Biochemist: A phenylalanine sits among the glutamates, asparagines and isoleucines of this site on the quinol monooxygenase YgiN from Flavobacteriaceae. An antibody Fv is set against it.

Target sequence: MKKTIIAHFNVKEAKTTAFLKITKALVKDSNTEIGCITYRFFKEIDRENNYVIYEKYDNESAIEIHNNSKHFQRFIEAVPALLTKEPIIEIF

Starting Fv: VH: EVQLVESGGGLVQPGGSLRLSCAASGFNDNVDDANWVRQAPGKGLEWVGFIRAKFYGGTTEYSTSVKGRFTISRDNSKNTLYLQMNSLRAEDTAVYYCARTFFFIYIDFWGQGTLVTVSS VL: DIQMTQSPSSLSASVGDRVTITCRASSSVRKLHWYQQKPGKAPKLLIYDASKLQSGVPSRFSGSGSGTDYTLTISSLQPEDFATYYCQQSSSVPYTFGQGTKLEIK

The predicted pose of the binder on its target:
């Protein structure tokens, strides 16, 4: 069963450049995963420091592969210090 | 494949201490929270606490019944979750399960449990 | 803490019956899950987020509700469905379970 993930981030103003750099790397590498249908990164217009990652996968196994990847490991180790609050994750 | 195996249960006197282990394989500490849930003999389920996924900073939270007495920790190099139980009471007698929260949402995998008996 | 109260605490039913178990939260929740537990076994997830069926769970199981009032329904009871059922909220720490509903044959 295909799965869609929407991840919401609010980023510290002083940390925006660092967040963009590491997240762009994540997006590039995630799109090379065979089970990843799409992995896209958006900024919310008119809401400063709000960003969204839209992800779609073939199935739950593809999500597990993504979550175990080195590129995801690097992202989740760096990102909490860049955020104003915990990310909000939605799965459909 | 997620596999969770608890160990370290046994008989202990009131006021004593015990450390439970949960050997975890297939567990992703980046996005999966690790929970302890207990069940007293013949009773319902009680959430004991968790250690959050790295994505949420790896912090711990506890139920009010155990806060200040129990400590959850993780050794990622050994893929092992721990529950340190101090100042044990008779009401802590239960089967203790370790359990995975899948991707911040729901508990989907449980170990088989380990029995802790607190009795004189 | 959010208290979860299940009704009934136990019930007897026959194969083929439609059964409904309710779960009431002491304050509004959004993440409500249902588990099945057979004697000597760990719990098994049935329904997550009130109404979403876990993979591998038969379609005779369904969940509904929002806010403080939730239900689990088994549309046609099968012999393997005799077990204890728990609701659980994960909207607020500490996570809390209902006291359980024991579903017995007869």
């Amino acid at each position: 069963m295909k799965k869609t993930i929407i991840a919401h981030f609010n980023v510290k103003e002083a940390k925006t450049t660092a967040f963009l750099k590491i997240t762009k790397a994540l997006v590039k590498d995630s799109n090379t995963e065979i089970g990843c249908i799409t992995y896209r990164f958006f900024k919310e217009i008119d809401r400063e420091n709000n960003y969204v990652i839209y992800e779609k996968y073939d199935n739950e196994s593809a999500i597990e592969i993504h979550n175990n990847s080195k590129h995801f490991q690097r992202f989740i180790e760096a990102v909490p210090a860049l955020l104003t609050k915990e990310p909000i994750i939605e799965i459909f | 494949e997620v596999q969770l195996v608890e160990s370290g249960g046994g008989l202990v006197q009131p006021g004593g201490s015990l450390r439970l282990s949960c050997a975890a394989s297939g567990f992703n500490d980046n996005v999966d929270d690790a929970n302890w849930v207990r069940q007293a003999p013949g009773k319902g389920l009680e959430w004991v606490g968790f250690i959050r996924a790295k994505f949420y900073g790896g912090t711990t939270e506890y139920s009010t019944s155990v806060k200040g007495r129990f400590t959850i920790s993780r050794d990622n190099s050994k893929n092992t979750l721990y529950l340190q139980m101090n100042s044990l009471r008779a009401e802590d007698t239960a089967v203790y399960y370790c359990a995975r929260t899948f991707f911040f949402i729901y508990i989907d995998f449980w170990g088989q449990g380990t029995l802790v008996t607190v009795s004189s | 803490d959010i208290q979860m109260t299940q009704s009934p605490s136990s019930l007897s039913a026959s194969v083929g019956d439609r059964v409904t178990i309710t779960c009431r939260a002491s304050s509004s929740v959004r993440k409500l899950h249902w588990y099945q537990q057979k004697p000597g076994k760990a719990p098994k997830l049935l329904i997550y987020d009130a109404s979403k069926l876990q993979s591998g769970v038969p379609s005779r199981f369904s969940g509904s509700g929002s806010g403080t009032d939730y239900t689990l329904t088994i549309s046609s009871l099968q012999p393997e469905d005799f077990a204890t059922y728990y609701c659980q909220q994960s909207s607020s720490v500490p996570y809390t379970f209902g006291q359980g509903t024991k579903l017995e044959i007869k």

What are we judging it by?

Structural biologist: All structures and outcomes here come from a model's predictions, and none from experiment. Numbering runs sequentially along each chain. Binder residues carry HC or LC, for heavy or light chain, and unprefixed residues, such as that Phe72, are the target's.

Biochemist: What do HC N28L and HC Y106G do together?

Structural biologist: They are predicted to diminish binding, so the start remains the running best. HC Asn28 in CDR-H1 hydrogen-bonds to the Asn67 backbone, while HC Tyr106 in CDR-H3 grazes Glu60. The mutant has no reliable pose. Leucine lacks the amide and glycine may loosen the loop, but I can't separate the two.

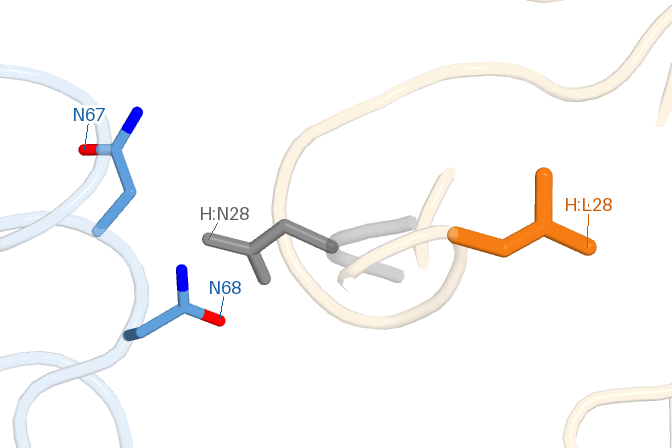
HC N28L laid onto the earlier pose near Asn67 and Asn68, with the old side chain gray, the new one orange and target residues blue. Each close-up shows one of several predicted models, with close polar atoms joined by dashes; the description keeps to bonds found in a majority of the models.

Biochemist: And HC N28T?

Structural biologist: Predicted binding is about unchanged, and the edit isn't kept. Threonine gives up the hydrogen bond and only brushes Asn67 and Asn68, so that bond seems dispensable.

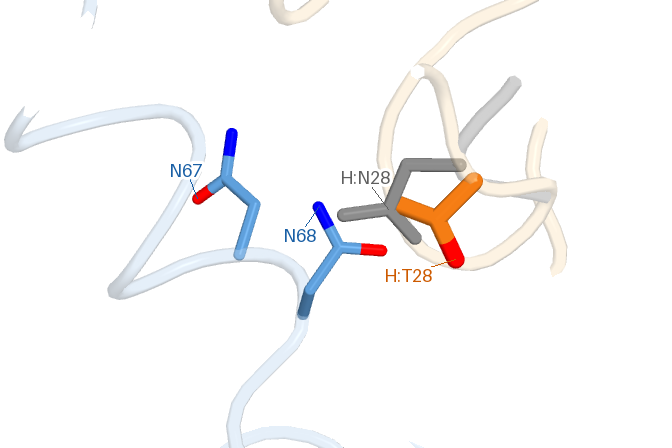
HC N28T beside Asn67 and Asn68.

Biochemist: How about HC V31D with HC F102K?

Structural biologist: The pair is predicted to diminish binding and is dropped. HC Val31 in CDR-H1 rests against Asn67 and Phe72, and HC Phe102 in CDR-H3 skims Glu64. Two nonpolar side chains become charged, and no dependable pose emerges to show which matters.

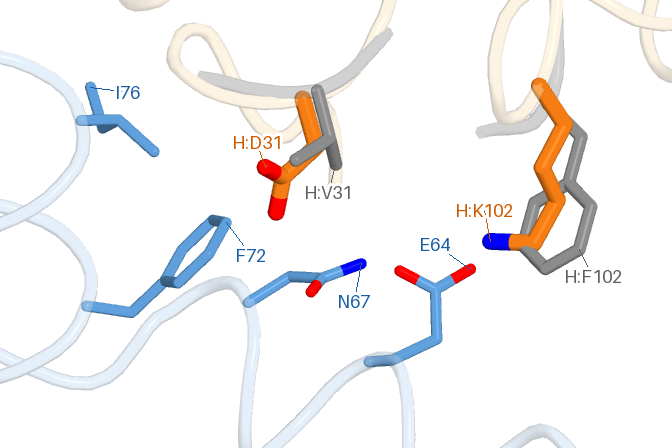
HC V31D and HC F102K laid onto the earlier pose near Glu64, Asn67, Phe72 and Ile76.

Biochemist: What about HC F55L in CDR-H2?

Structural biologist: It leaves predicted binding much the same, so phenylalanine stays. Leucine still packs against Ile76 and Pro87 but no longer Phe75, and HC Asn30 loses its hydrogen bond to Gln73. A smaller hydrophobe apparently covers enough of this patch.

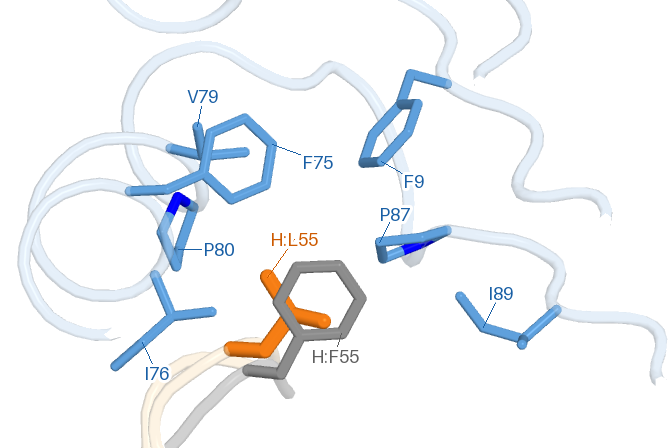
HC F55L with Phe75, Ile76, Pro87 and their neighbors.

Biochemist: And HC F102K alone?

Structural biologist: This is predicted to boost binding and becomes the running best. A ring that hardly reached Glu64 gives way to a lysine salt-bridged to Glu60, and HC Phe103 gains packing against Glu60 and Ile63. Hydrogen bonds from HC Asn30 to Gln73 and HC Tyr56 to Pro87 go, as does the bridge from HC Arg100 to Glu64. Positive charge likely suits this acidic helix, which points to HC V31D as the earlier pair's problem.

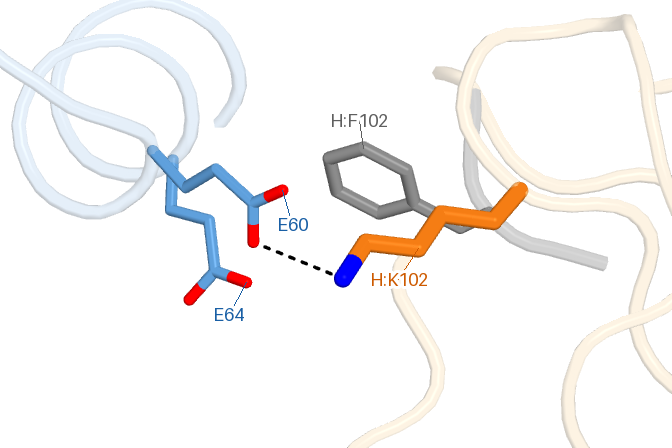
HC F102K near Glu60 and Glu64.

Biochemist: What happens with HC V31L plus LC Y48L?

Structural biologist: Together they are predicted to diminish binding sharply, and neither is kept. HC Val31 packed against Asn67 and Phe72, and framework LC Tyr48 hydrogen-bonded to Lys3. The mutant's pose is uncertain. Crowding at the first site or the missing hydroxyl at the second could be responsible.

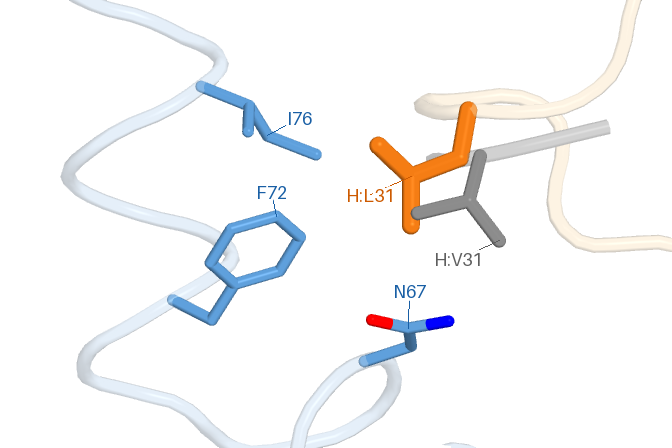
HC V31L near Asn67, Phe72 and Ile76.

Biochemist: And HC I105L in CDR-H3?

Structural biologist: The swap is predicted to boost binding and joins the running best. Both isomers pack against Ile91 on a target strand, and HC Phe103 loses touch with Glu60, so the contacts don't explain the gain.

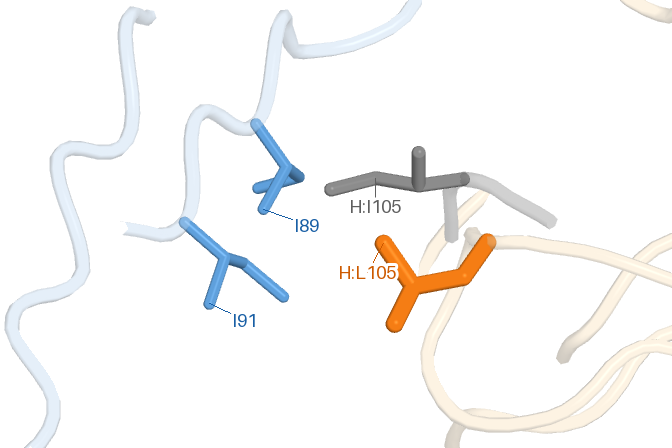
HC I105L beside Ile89 and Ile91.

Biochemist: What does HC Y56L do?

Structural biologist: It is predicted to diminish binding greatly and is set aside. The CDR-H2 tyrosine lay against Glu86 and Pro87 in a target loop, and with leucine no convincing pose is found. In this background the broad ring may help seat the antibody.

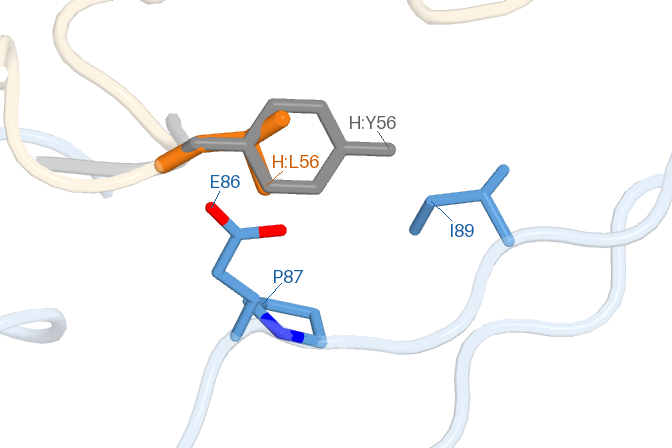
HC Y56L near Glu86, Pro87 and Ile89.

Biochemist: How do HC K54S and HC L105P fare?

Structural biologist: A steep drop in binding is predicted, so the running best stands. HC Lys54 in CDR-H2 leaned on Ile76, and HC Leu105 on Ile91. Serine has less reach and proline may distort CDR-H3, but the pose is too uncertain to assign blame.

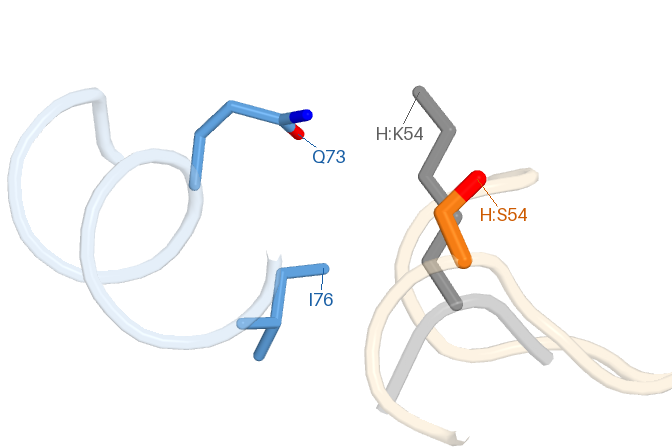
HC K54S laid onto the earlier pose near Gln73 and Ile76.

Biochemist: And HC Y56L combined with HC F103I?

Structural biologist: That combination is predicted to boost binding, and both edits carry forward. HC Leu56 keeps only the Pro87 contact. HC Phe103 had come to rest on Glu64, whereas isoleucine lightly touches Ile89 and Ile91. HC Lys102 switches its bridge from Glu60 to Glu64, HC Phe104 gains Ile5, HC Phe55 gains Phe75, and HC Leu105 leaves Ile91. Given the result for HC Y56L alone, the smaller HC Ile103 seems to allow a rearrangement that accommodates the leucine.

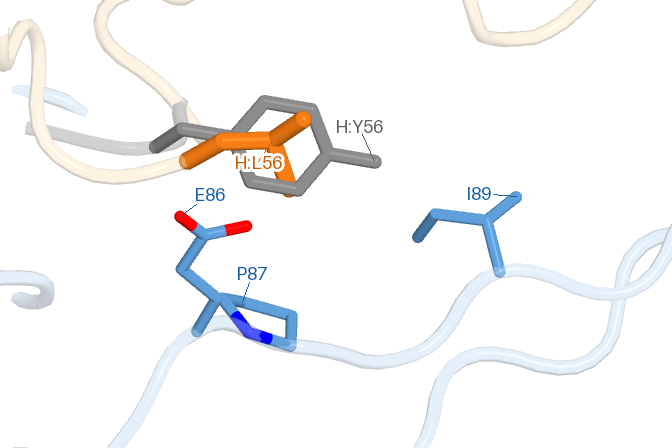
HC Y56L with Glu86, Pro87 and Ile89.

Biochemist: What about HC Y106A with HC I107K?

Structural biologist: These CDR-H3 edits are predicted to boost binding, giving a new running best. HC Ile107 only grazed Glu60, while lysine forms a salt bridge with it, so both helix glutamates now have a lysine partner. Alanine gives up most of the tyrosine's packing on Ile91, and HC Phe55 loses Phe72 and Phe75. The bridge is a plausible cause, though neither edit is isolated.

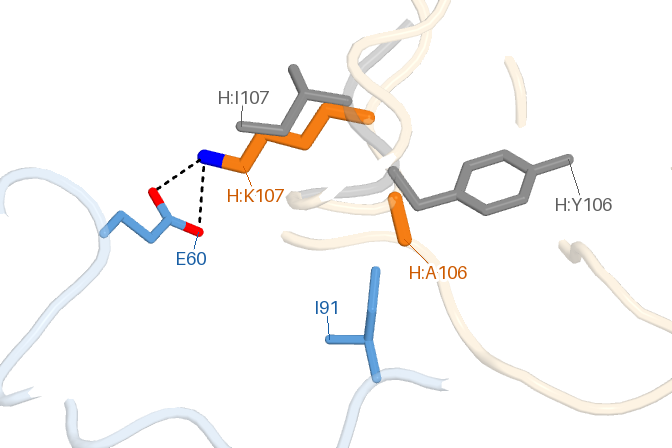
HC Y106A and HC I107K with Glu60 and Ile91.

Biochemist: And HC N30V in CDR-H1?

Structural biologist: Valine is predicted to diminish binding, so asparagine stays. Both pack against Ile76, and the contacts offer no explanation. Perhaps asparagine better suits the loop's shape.

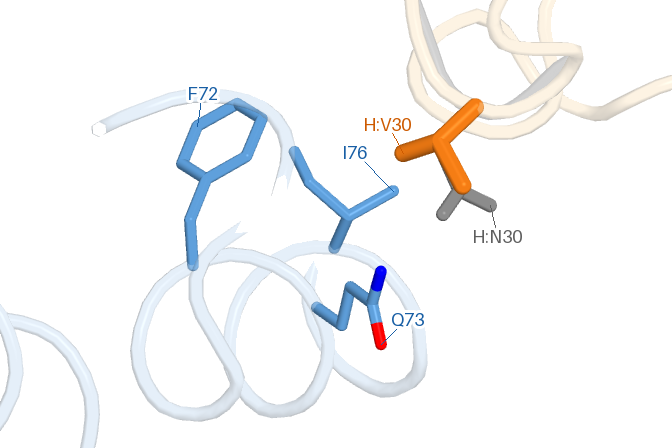
HC N30V near Phe72, Gln73 and Ile76.

Biochemist: What if HC N30V comes with LC Y95P?

Structural biologist: Predicted binding is again diminished, and the mutant is dropped. HC Val30 still meets Ile76, and neither residue at LC position 95, in CDR-L3, holds a steady target contact. The valine may account for the loss.

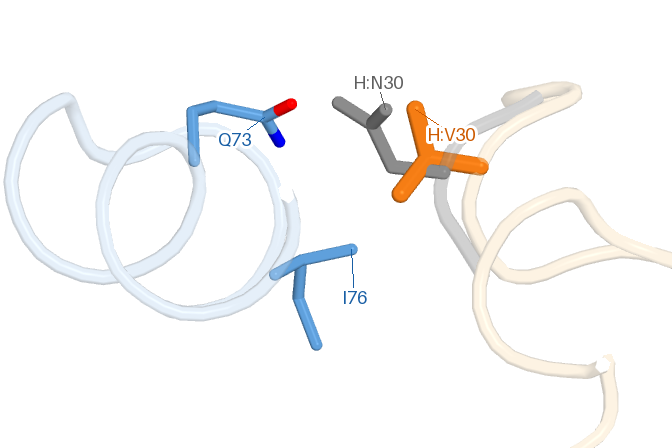
HC N30V beside Gln73 and Ile76.

Biochemist: And HC K102F with HC A106Y?

Structural biologist: Restoring these rings is predicted to diminish binding severely, so neither returns. The Glu64 salt bridge becomes a glancing contact, and tyrosine, like alanine, scarcely reaches Ile91. HC Ile103 loses Ile89 and HC Leu105 loses Glu64, although HC Phe55 regains Phe75. This fits the earlier value of HC Lys102, but the tyrosine may contribute.

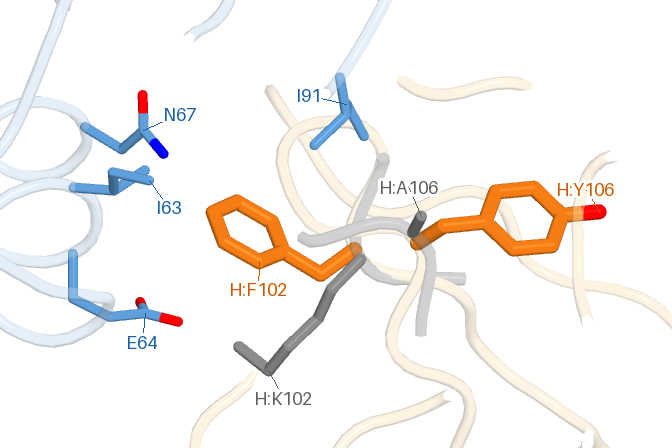
HC K102F and HC A106Y with Ile63, Glu64, Asn67 and Ile91.

Biochemist: What does HC L105K do?

Structural biologist: It is predicted to diminish binding by a wide margin, and leucine stays. HC Leu105 by now lies across Glu60, Ile63 and Glu64. Lysine keeps Glu60 and bridges to Glu64, but loses Ile63, while HC Lys102 loses its own bridge. The extra charge seems to compete for an occupied partner at the cost of hydrophobic packing.

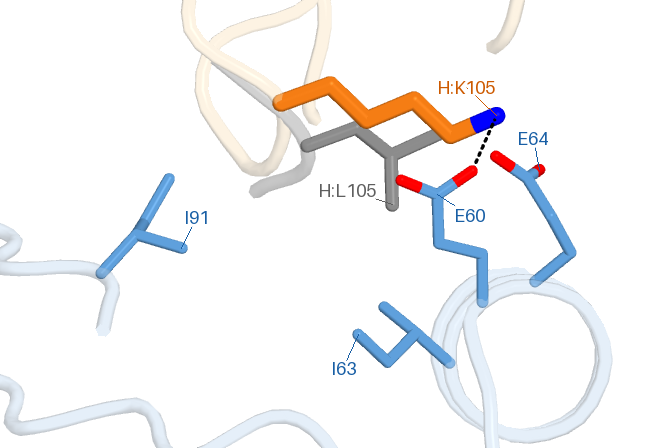
HC L105K with Glu60, Ile63, Glu64 and Ile91.

Biochemist: And HC D108T?

Structural biologist: Little change in binding is predicted, and the edit isn't adopted. Neither side chain at this CDR-H3 position steadily touches the target, which may be why removing the charge hardly matters.

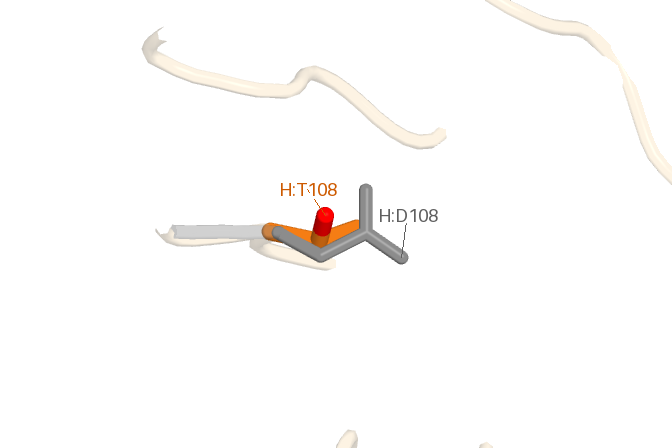
HC D108T, with no target residue close enough to draw.

Biochemist: How about HC N30V with LC D49L?

Structural biologist: This mutant is predicted to diminish binding and isn't kept. Valine packs against Ile76 as asparagine does, and LC position 49, in CDR-L2, has no lasting target contact either way. Every mutant with HC Val30 falls behind, making it the likely cause.

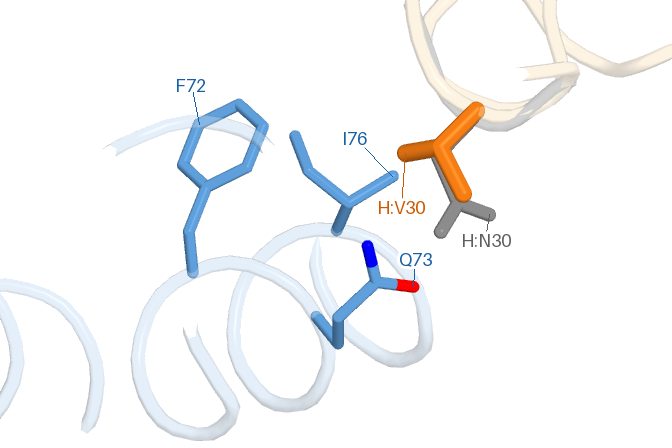
HC N30V with Phe72, Gln73 and Ile76.

Biochemist: Which design comes out best overall?

Structural biologist: The one with HC Y56L, F102K, F103I, I105L, Y106A and I107K. It is predicted to bind far better than the start, with a confidently modelled interface.

Final Fv: VH: EVQLVESGGGLVQPGGSLRLSCAASGFNDNVDDANWVRQAPGKGLEWVGFIRAKFLGGTTEYSTSVKGRFTISRDNSKNTLYLQMNSLRAEDTAVYYCARTKIFLAKDFWGQGTLVTVSS VL: DIQMTQSPSSLSASVGDRVTITCRASSSVRKLHWYQQKPGKAPKLLIYDASKLQSGVPSRFSGSGSGTDYTLTISSLQPEDFATYYCQQSSSVPYTFGQGTKLEIK

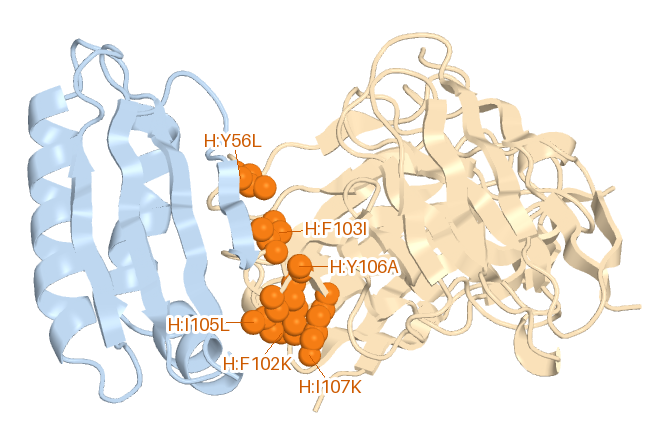
The final complex, with the target pale blue, the binder pale orange and side chains that differ from the start as orange spheres.

Biochemist: So what does this target want from a binder?

Structural biologist: The predictions favor one lysine for each helix glutamate, HC Lys102 for Glu64 and HC Lys107 for Glu60, with nonpolar HC Leu105 between them covering Ile63. The strands suit hydrophobes, with HC Ile103 and HC Phe104 on Ile89 and the latter also on Ile5. HC Phe55 and HC Leu56 cover Pro87, and HC Arg52 pairs with Glu86. In CDR-H1, HC Asn28 hydrogen-bonds to Asn67 and Asn68, HC Asn30 meets Ile76, and compact HC Val31 sits against Phe72.

The predictions argue against lysine at HC 105, valine at HC 30, and leucine at HC 56 while HC 103 is still phenylalanine. Aspartate at HC 31 is suspect too, though seen only in a pair.